Editing a minibinder against a Comamonadaceae surface-adhesin protein E-like protein

The target is a surface-adhesin protein E-like domain-containing protein from Comamonadaceae.

Target sequence: MLRVSLFLALALSGSAAMADWIKVAEASEGKVSHYIDPATLRRMGSLMQVVTLTDYQQAQAISETQRFMSVKMQDEFNCATRSGRHLSLVALAGNMGTGSIVASESAAAPERAIVAGTADEEMWKHVCGEK

Starting binder: MLSEEEKEEEEKRKELMKQVKELKKRFFEKVKDEDDEEEYEDIFKKQALFLYADLARVGPGGDPEEIVQLYVDFMVKLVKEYKEKKKKQ

The two are predicted to dock like this:
């Protein structure tokens, strides 16, 4: 049953218009930054779902005509197995998840191990580790 | 004229795109004799975007070769699943 709730899904997304991003990692001397939105944390046993953001100081391009400055992903971390995967991705023209949508994918990505010394590890620790 | 920092960032972006191109090469080498090239291109396009984002999260501590291979194996699995669904129809 996908009634009025689907119409309100846009409105529910609207309440996330003031996401409170917490920076959890940096790369390239601050030119790439990684954030989580703690308001989106959901625990399902050993799994934790969260919306994450990668922000680029310089425009990224996958095609000649499509440029983006940030990527939002719905991530699923497995706190028991120290692994994670992406469930969806939205690339955006502006920094910090702003601007027009450049690309959107909802197919899941492969599950991968969390490697020490990576931004992945910092995100996993933040989501699964210390509170 | 680009600064040293700007040249360094451009090289990093070029390196990320080399990994995406390598993903495409390896995947299509494994599936090149298949009739459903549109479906395989769709699989590649979707996974390439995820790979690009992942490469930002795993450097410098991660091994990009391991991540690319993980994506190749996953995409080949998706092709096998797609073929199995077609056979059951």
């Amino acid at each position: 049953m996908l009634r009025v709730s689907l119409f309100l899904a846009l409105a529910l997304s609207g309440s996330a218009a003031m996401a409170d991003w917490i920076k959890v990692a940096e790369a390239s001397e601050g030119k790439v930054s990684h954030y989580i939105d703690p308001a989106t944390l959901r625990r399902m046993g050993s799994l934790m779902q969260v919306v994450t953001l990668t922000d680029y100081q310089q425009a990224q391009a996958i095609s000649e005509t499509q440029r983006f400055m940030s990527v939002k992903m719905q991530d699923e971390f497995n706190c028991a197995t120290r692994s994670g995967r992406h469930l969806s991705l939205v690339a955006l023209a502006g920094n910090m998840g702003t601007g027009s949508i450049v690309a959107s994918e909802s197919a899941a990505a492969p599950e991968r191990a969390i490697v020490a010394g990576t931004a992945d590890e910092e995100m996993w620790k933040h989501v699964c580790g210390e509170k | 004229m680009l600064s040293e920092e700007e040249k360094e960032e451009e090289e990093k972006r070029k390196e990320l795109m080399k990994q995406v191109k390598e993903l495409k090469k390896r995947f299509f080498e494994k599936v090149k004799d298949e009739d459903d090239e549109e479906e395989y291109e769709d699989i590649f396009k979707k996974q390439a975007l995820f790979l690009y984002a992942d490469l930002a999260r795993v450097g410098p501590g991660g091994d990009p070769e391991e991540i690319v291979q993980l994506y190749v194996d996953f995409m080949v699995k998706l092709v096998k699943e797609y073929k199995e669904k077609k056979k059951k129809q």

Every structure and binding effect described here is predicted by computation, not measured.

1. Could changing binder glutamine 47 to isoleucine, leucine 49 to isoleucine and glycine 61 to lysine tighten the hold on the target? Prediction: no, the hold stays similar. Ile47 cannot make glutamine's hydrogen bond to the target's Ala108 backbone. Ile49 trades target Ile62 for Phe68 and Ala91, and Lys61 reaches target Gly117. Gains and losses may cancel, and the starting binder remains the working design.

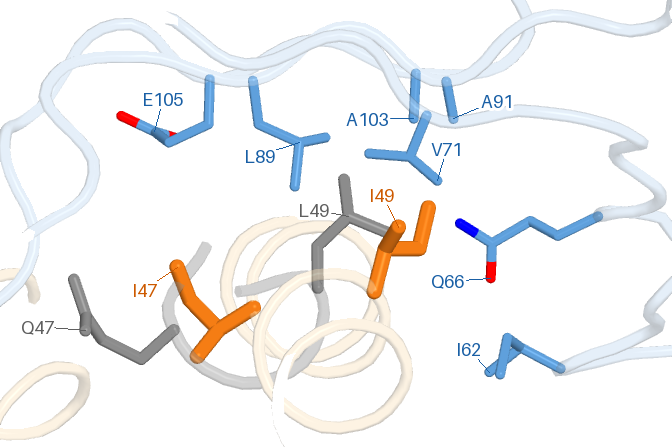
Leucine 49 and glutamine 47 to isoleucine near target Ile62, Leu89 and Glu105, with old side chains gray, new ones orange and target residues blue. Throughout, dashed lines are the polar contacts of just the one model drawn; the text follows the consensus of the predictions, so the two can differ.

2. Does changing glutamate 5 to arginine, arginine 57 to serine and phenylalanine 74 to leucine sacrifice binding strength? Prediction: yes, a great deal. On the binder's second helix, Ser57 is too short to replace arginine's salt bridges with target Asp75 and Asp120. Arg5 loses the attraction to target Lys31, and Leu74 leaves target Ala109. Any of these could contribute.

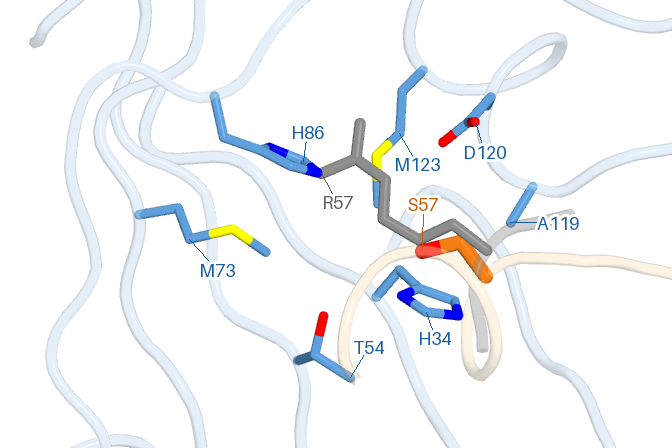
Arginine 57 to serine, near target His34, Asp120 and Met123.

3. What is the binding outcome of phenylalanine 50 to arginine, arginine 57 to tyrosine and valine 58 to tyrosine? Prediction: a large reduction. Arg50 forms a salt bridge with target Glu105 but abandons the strand residues His86, Ser88 and Leu89. Tyr57 exchanges salt bridges for hydrogen bonds to target Thr52 and Asp75, while Tyr58 rests against target Thr118 and Asp120. The new contacts apparently do not cover the losses.

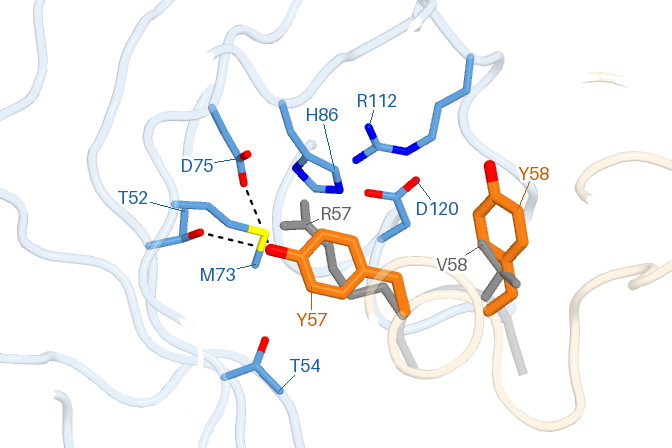
Arginine 57 and valine 58 to tyrosine, near target Thr52, Asp75 and Asp120.

4. Could glutamate 6 to lysine, alanine 56 to valine and leucine 70 to phenylalanine give a tighter hold? Prediction: no, a looser one. Val56 still meets target Tyr56 but lacks the backbone hydrogen bond to target His34. Lys6 and Phe70 keep their predecessors' partners, while binder Phe50 slips off target Ala107 and Ala109. No single culprit is evident.

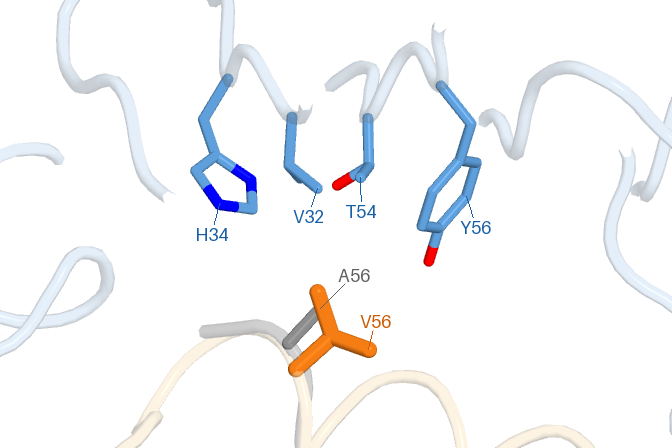
Alanine 56 to valine, near target His34 and Tyr56.

5. Does changing arginine 13 to glutamate, phenylalanine 50 to leucine and leucine 70 to glutamate cost binding strength? Prediction: yes, heavily. Leu50 remains hydrophobic but no longer reaches target His86, Ser88 or Ala107, and Glu70 leaves target Pro110. Glu13 swaps target Gln60 for a salt bridge with Arg67, which seems poor compensation for the lost packing.

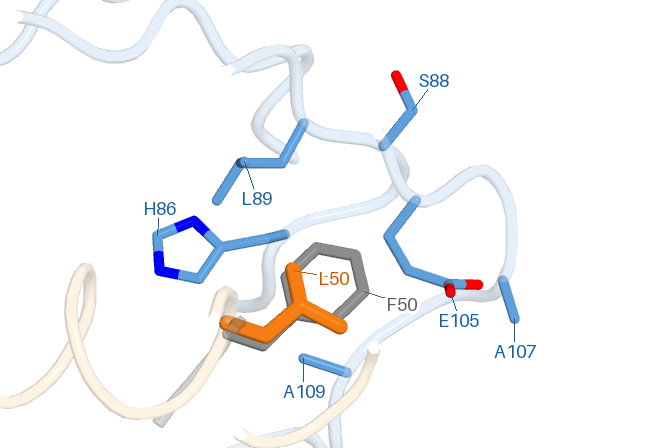
Phenylalanine 50 to leucine, near target His86, Leu89 and Glu105.

6. How does binding respond to alanine 56 to glycine, tyrosine 71 to lysine and phenylalanine 74 to isoleucine? Prediction: a large reduction. The binder cannot be placed reliably, so its new contacts are unknown. The candidate removes two third-helix rings that lay against target Ala109 and Pro110, and glycine may also destabilize the second helix.

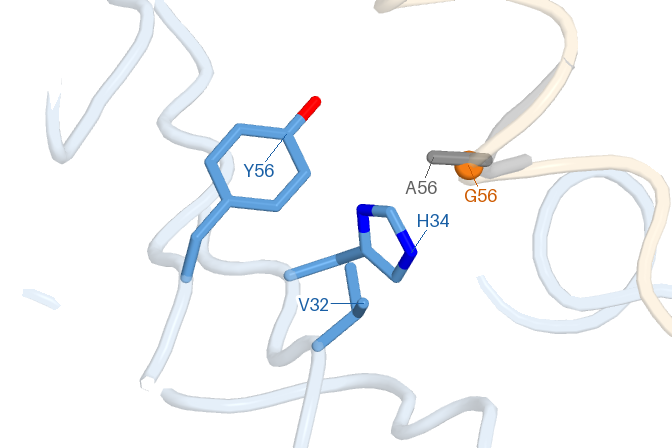
Alanine 56 to glycine, near target Val32, His34 and Tyr56.

7. Could glutamate 9 to glutamine and phenylalanine 74 to methionine tighten the hold? Prediction: no, it becomes much looser. Gln9 still touches target Lys31 and Gln58, though without a charge to attract the lysine. Met74 keeps target Pro110 but loses Ala109, as leucine did. A flexible chain may cover this loop less well than a flat ring.

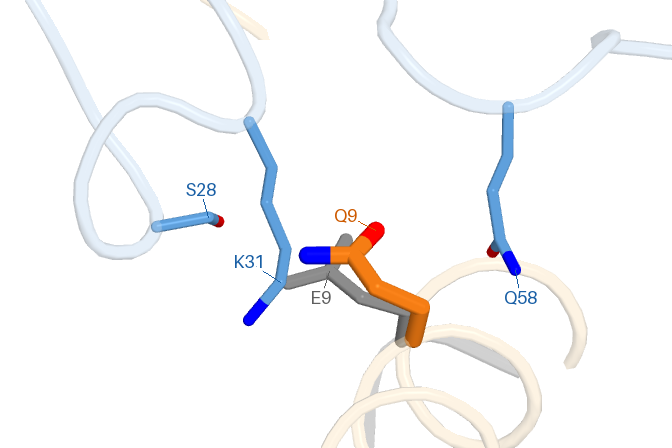
Glutamate 9 to glutamine, near target Ser28, Lys31 and Gln58.

8. Is strength sacrificed by glutamate 9 to valine, lysine 46 to arginine and leucine 70 to histidine? Prediction: yes, severely. Val9 loses target Lys31, Arg46 stays against target Glu105, and His70 adds a hydrogen bond to the target's Glu111 backbone. Binder Arg57 loses its backbone bond to target Asp120, and binder Asp54 now lies near that like charge. These shifts only partly explain so large a drop.

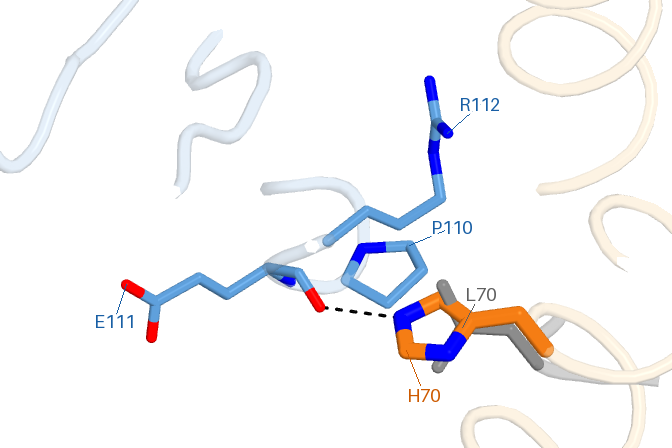
Leucine 70 to histidine, near target Pro110, Glu111 and Arg112.

9. What is the outcome of tyrosine 52 to leucine, isoleucine 67 to tryptophan and tyrosine 71 to methionine? Prediction: a large reduction in binding. Tyr52 hydrogen-bonded to target Gln60 and nestled against Ile62 and Phe68, whereas Leu52 merely grazes target Tyr56. Met71 loses target Ala109. Trp67 gains contact with target Arg112, apparently too little to replace two tyrosines.

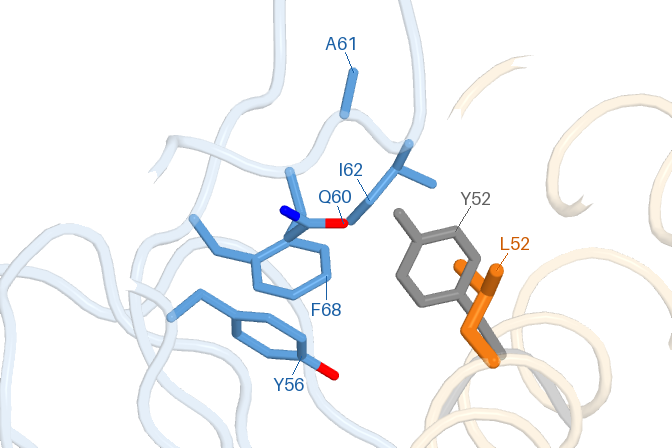
Tyrosine 52 to leucine, near target Gln60, Ile62 and Phe68.

10. Could methionine 17 to serine and lysine 46 to arginine strengthen the hold? Prediction: no, it loosens. Arg46 gains a salt bridge with target Glu105, but the small, polar Ser17 gives up methionine's contact with target Ile62. An exposed charge pair may be worth less than that hydrophobic packing, although the two edits are not tested separately.

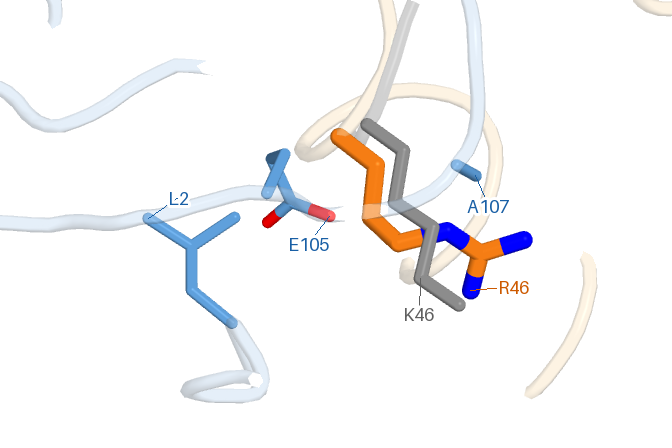
Lysine 46 to arginine, near target Glu105 and Ala107.

11. Does changing phenylalanine 50 to asparagine, valine 58 to isoleucine and phenylalanine 74 to leucine give up binding strength? Prediction: yes, a lot. Asn50 hydrogen-bonds to target His86 but vacates the rest of the ring's broad patch. Leu74 again misses target Ala109, and Ile58 only brushes the target. Lost aromatic packing is the likeliest cause.

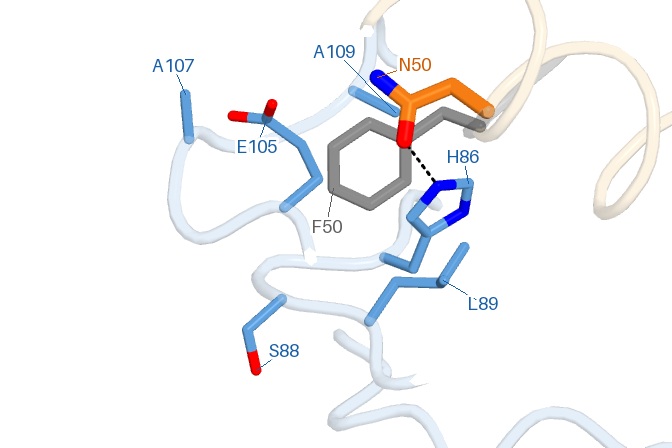
Phenylalanine 50 to asparagine, near target His86, Leu89 and Ala109.

12. What happens to binding with alanine 53 to aspartate and glycine 62 to aspartate? Prediction: no meaningful shift. Asp53 stays against target Met73 and adds a hydrogen bond to target Thr54, but binder Arg57 loses its salt bridge with target Asp75, possibly an even trade. Asp62, in a binder loop, hardly meets the target. The working design is still the starting binder.

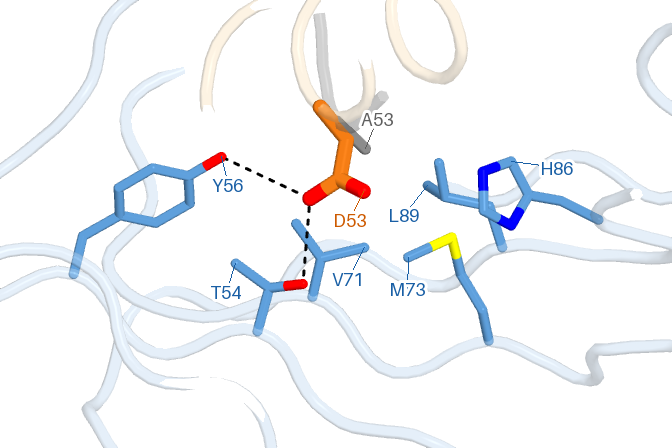
Alanine 53 to aspartate, near target Thr54, Met73 and His86.

13. Could phenylalanine 50 to arginine, aspartate 54 to asparagine and glycine 61 to proline give a firmer hold? Prediction: no, a far looser one. Arg50 again pairs with target Glu105 at the expense of packing on His86, Ser88 and Leu89. Asn54 keeps the hydrogen bond to target His86 but loses the salt bridge with Arg112. Pro61 makes no lasting contact, and the binder shifts position, perhaps for want of its anchoring ring.

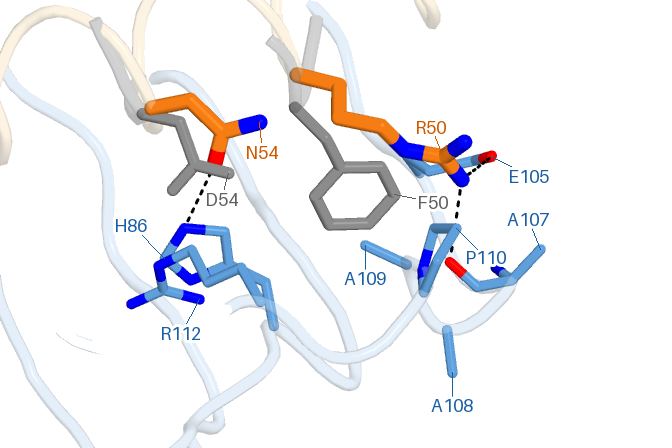
Phenylalanine 50 to arginine and aspartate 54 to asparagine, near target His86, Glu105 and Arg112.

14. Does changing glutamate 5 to serine, aspartate 54 to threonine and valine 58 to isoleucine sacrifice strength? Prediction: no, binding improves. Ser5 hydrogen-bonds to target Lys31 and Thr54 to target His86, although both give up salt bridges. Ile58 remains peripheral. Neutral side chains may ease repulsion from target Glu29 and Asp120, but no edit can be credited alone. This candidate becomes the working design.

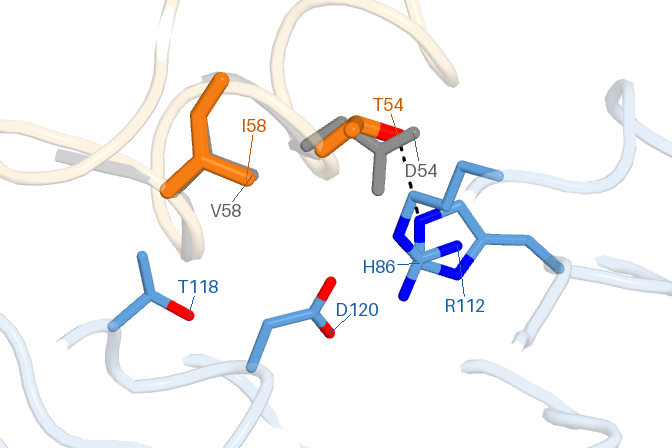
Aspartate 54 to threonine and valine 58 to isoleucine, near target His86, Arg112 and Asp120.

15. What is the binding outcome of lysine 12 to threonine and leucine 70 to valine? Prediction: little change. Thr12 drops a hydrogen bond to target Ser28, and the shorter Val70 keeps target Pro110 while leaving Arg112. Both lost contacts seem dispensable, but neither edit is carried forward.

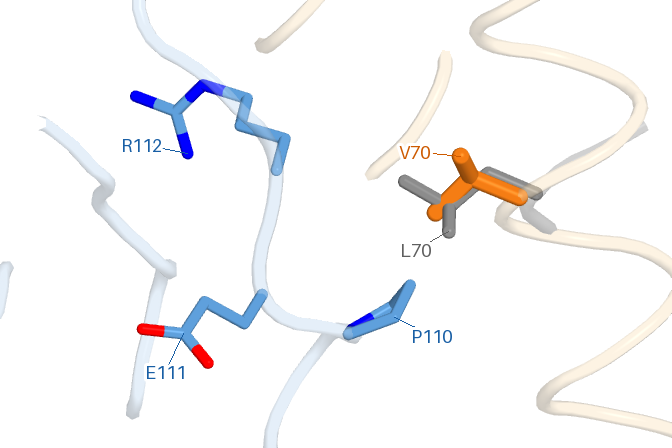
Leucine 70 to valine, near target Pro110 and Arg112.

16. Could glutamine 47 to alanine and phenylalanine 50 to methionine tighten the hold? Prediction: no, it weakens. Ala47 loses the bond to the target's Ala108 backbone, and Met50 retains only target Glu105 and Ala109. Candidate 1 lost that same bond without overall harm, so the missing ring is the stronger suspect.

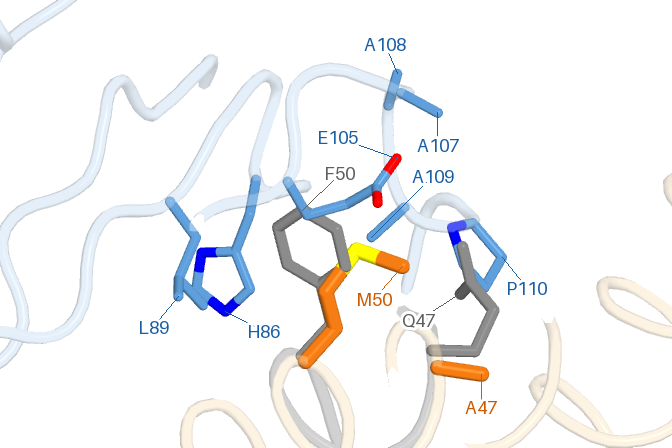
Phenylalanine 50 to methionine and glutamine 47 to alanine, near target His86, Leu89 and Ala108.

17. Does changing alanine 56 to valine and arginine 57 to tyrosine cost strength? Prediction: no, binding improves. Val56 trades a backbone bond to target His34 for packing against target Tyr56. Tyr57 gives up arginine's salt bridges but hydrogen-bonds to target Thr52 and Asp75, lies against His34, Met73, His86 and Met123, and removes a like charge near Arg112. Each edit appeared in an earlier, weaker candidate, where its companions may have been responsible. Both join the working design.

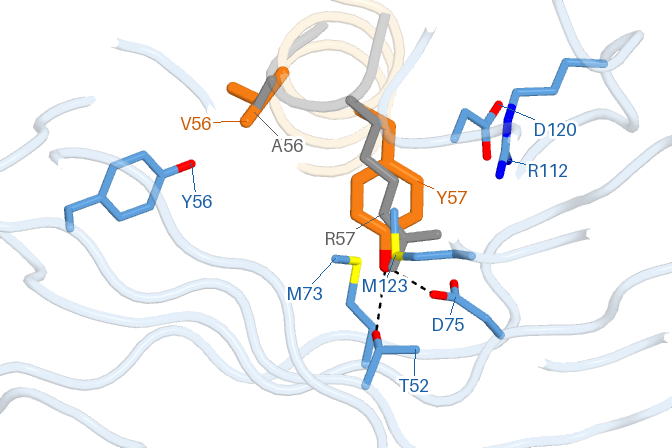
Arginine 57 to tyrosine and alanine 56 to valine, near target Thr52, Tyr56 and Asp75.

18. What follows from glutamate 9 to glutamine, isoleucine 58 to serine and tyrosine 71 to phenylalanine? Prediction: a large reduction in binding. Gln9 loses target Ser28 and Lys31, and binder Ser5 and Glu6 also let go. Phe71 leaves target Ala109 and Pro110 despite keeping a ring, while Ser58 stays marginal. Losses on both the first and third helices probably add up.

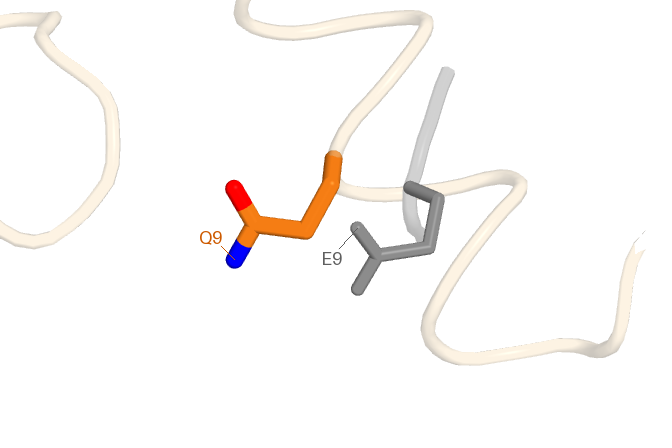
Glutamate 9 to glutamine, with the old binder laid onto the new pose and no target residue near enough to draw.

Candidate 17 is the best overall, with a confidently modelled interface and much better predicted binding than the start. It carries Ser5, Thr54, Val56, Tyr57 and Ile58.

Final binder: MLSESEKEEEEKRKELMKQVKELKKRFFEKVKDEDDEEEYEDIFKKQALFLYATLVYIGPGGDPEEIVQLYVDFMVKLVKEYKEKKKKQ

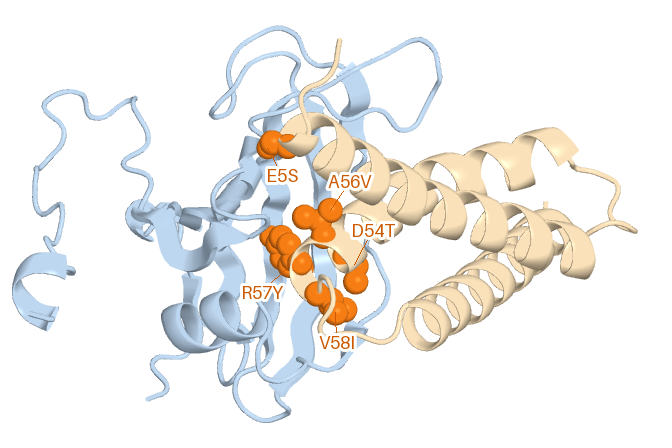
The final complex, with the target pale blue, the binder pale orange and side chains that differ from the start as orange spheres.

What does this target want? With the caution that edits were always tested in groups, the predictions favor aromatic side chains on the binder's second helix: Phe50 across target His86, Leu89 and Ala109, Tyr52 against target Gln60, Ile62 and Phe68, and Tyr57 bonding to target Thr52 and Asp75. Alongside them, they favor a neutral hydrogen-bonding Thr54 at target His86 and a hydrophobic Val56 at target Tyr56.

On the third helix, they favor Tyr71 and Phe74 over the target's Ala109 and Pro110. On the first, they favor Ser5 and an acidic Glu9 near target Lys31, and a hydrophobic Met17 at target Ile62. Binder positions 12, 47, 49, 53, 61 and 62 appear more forgiving, as does valine at 70.

The predictions argue against replacing Glu9 or the rings at 50, 52, 71 and 74, shrinking position 57, or giving up close packing to gain a salt bridge.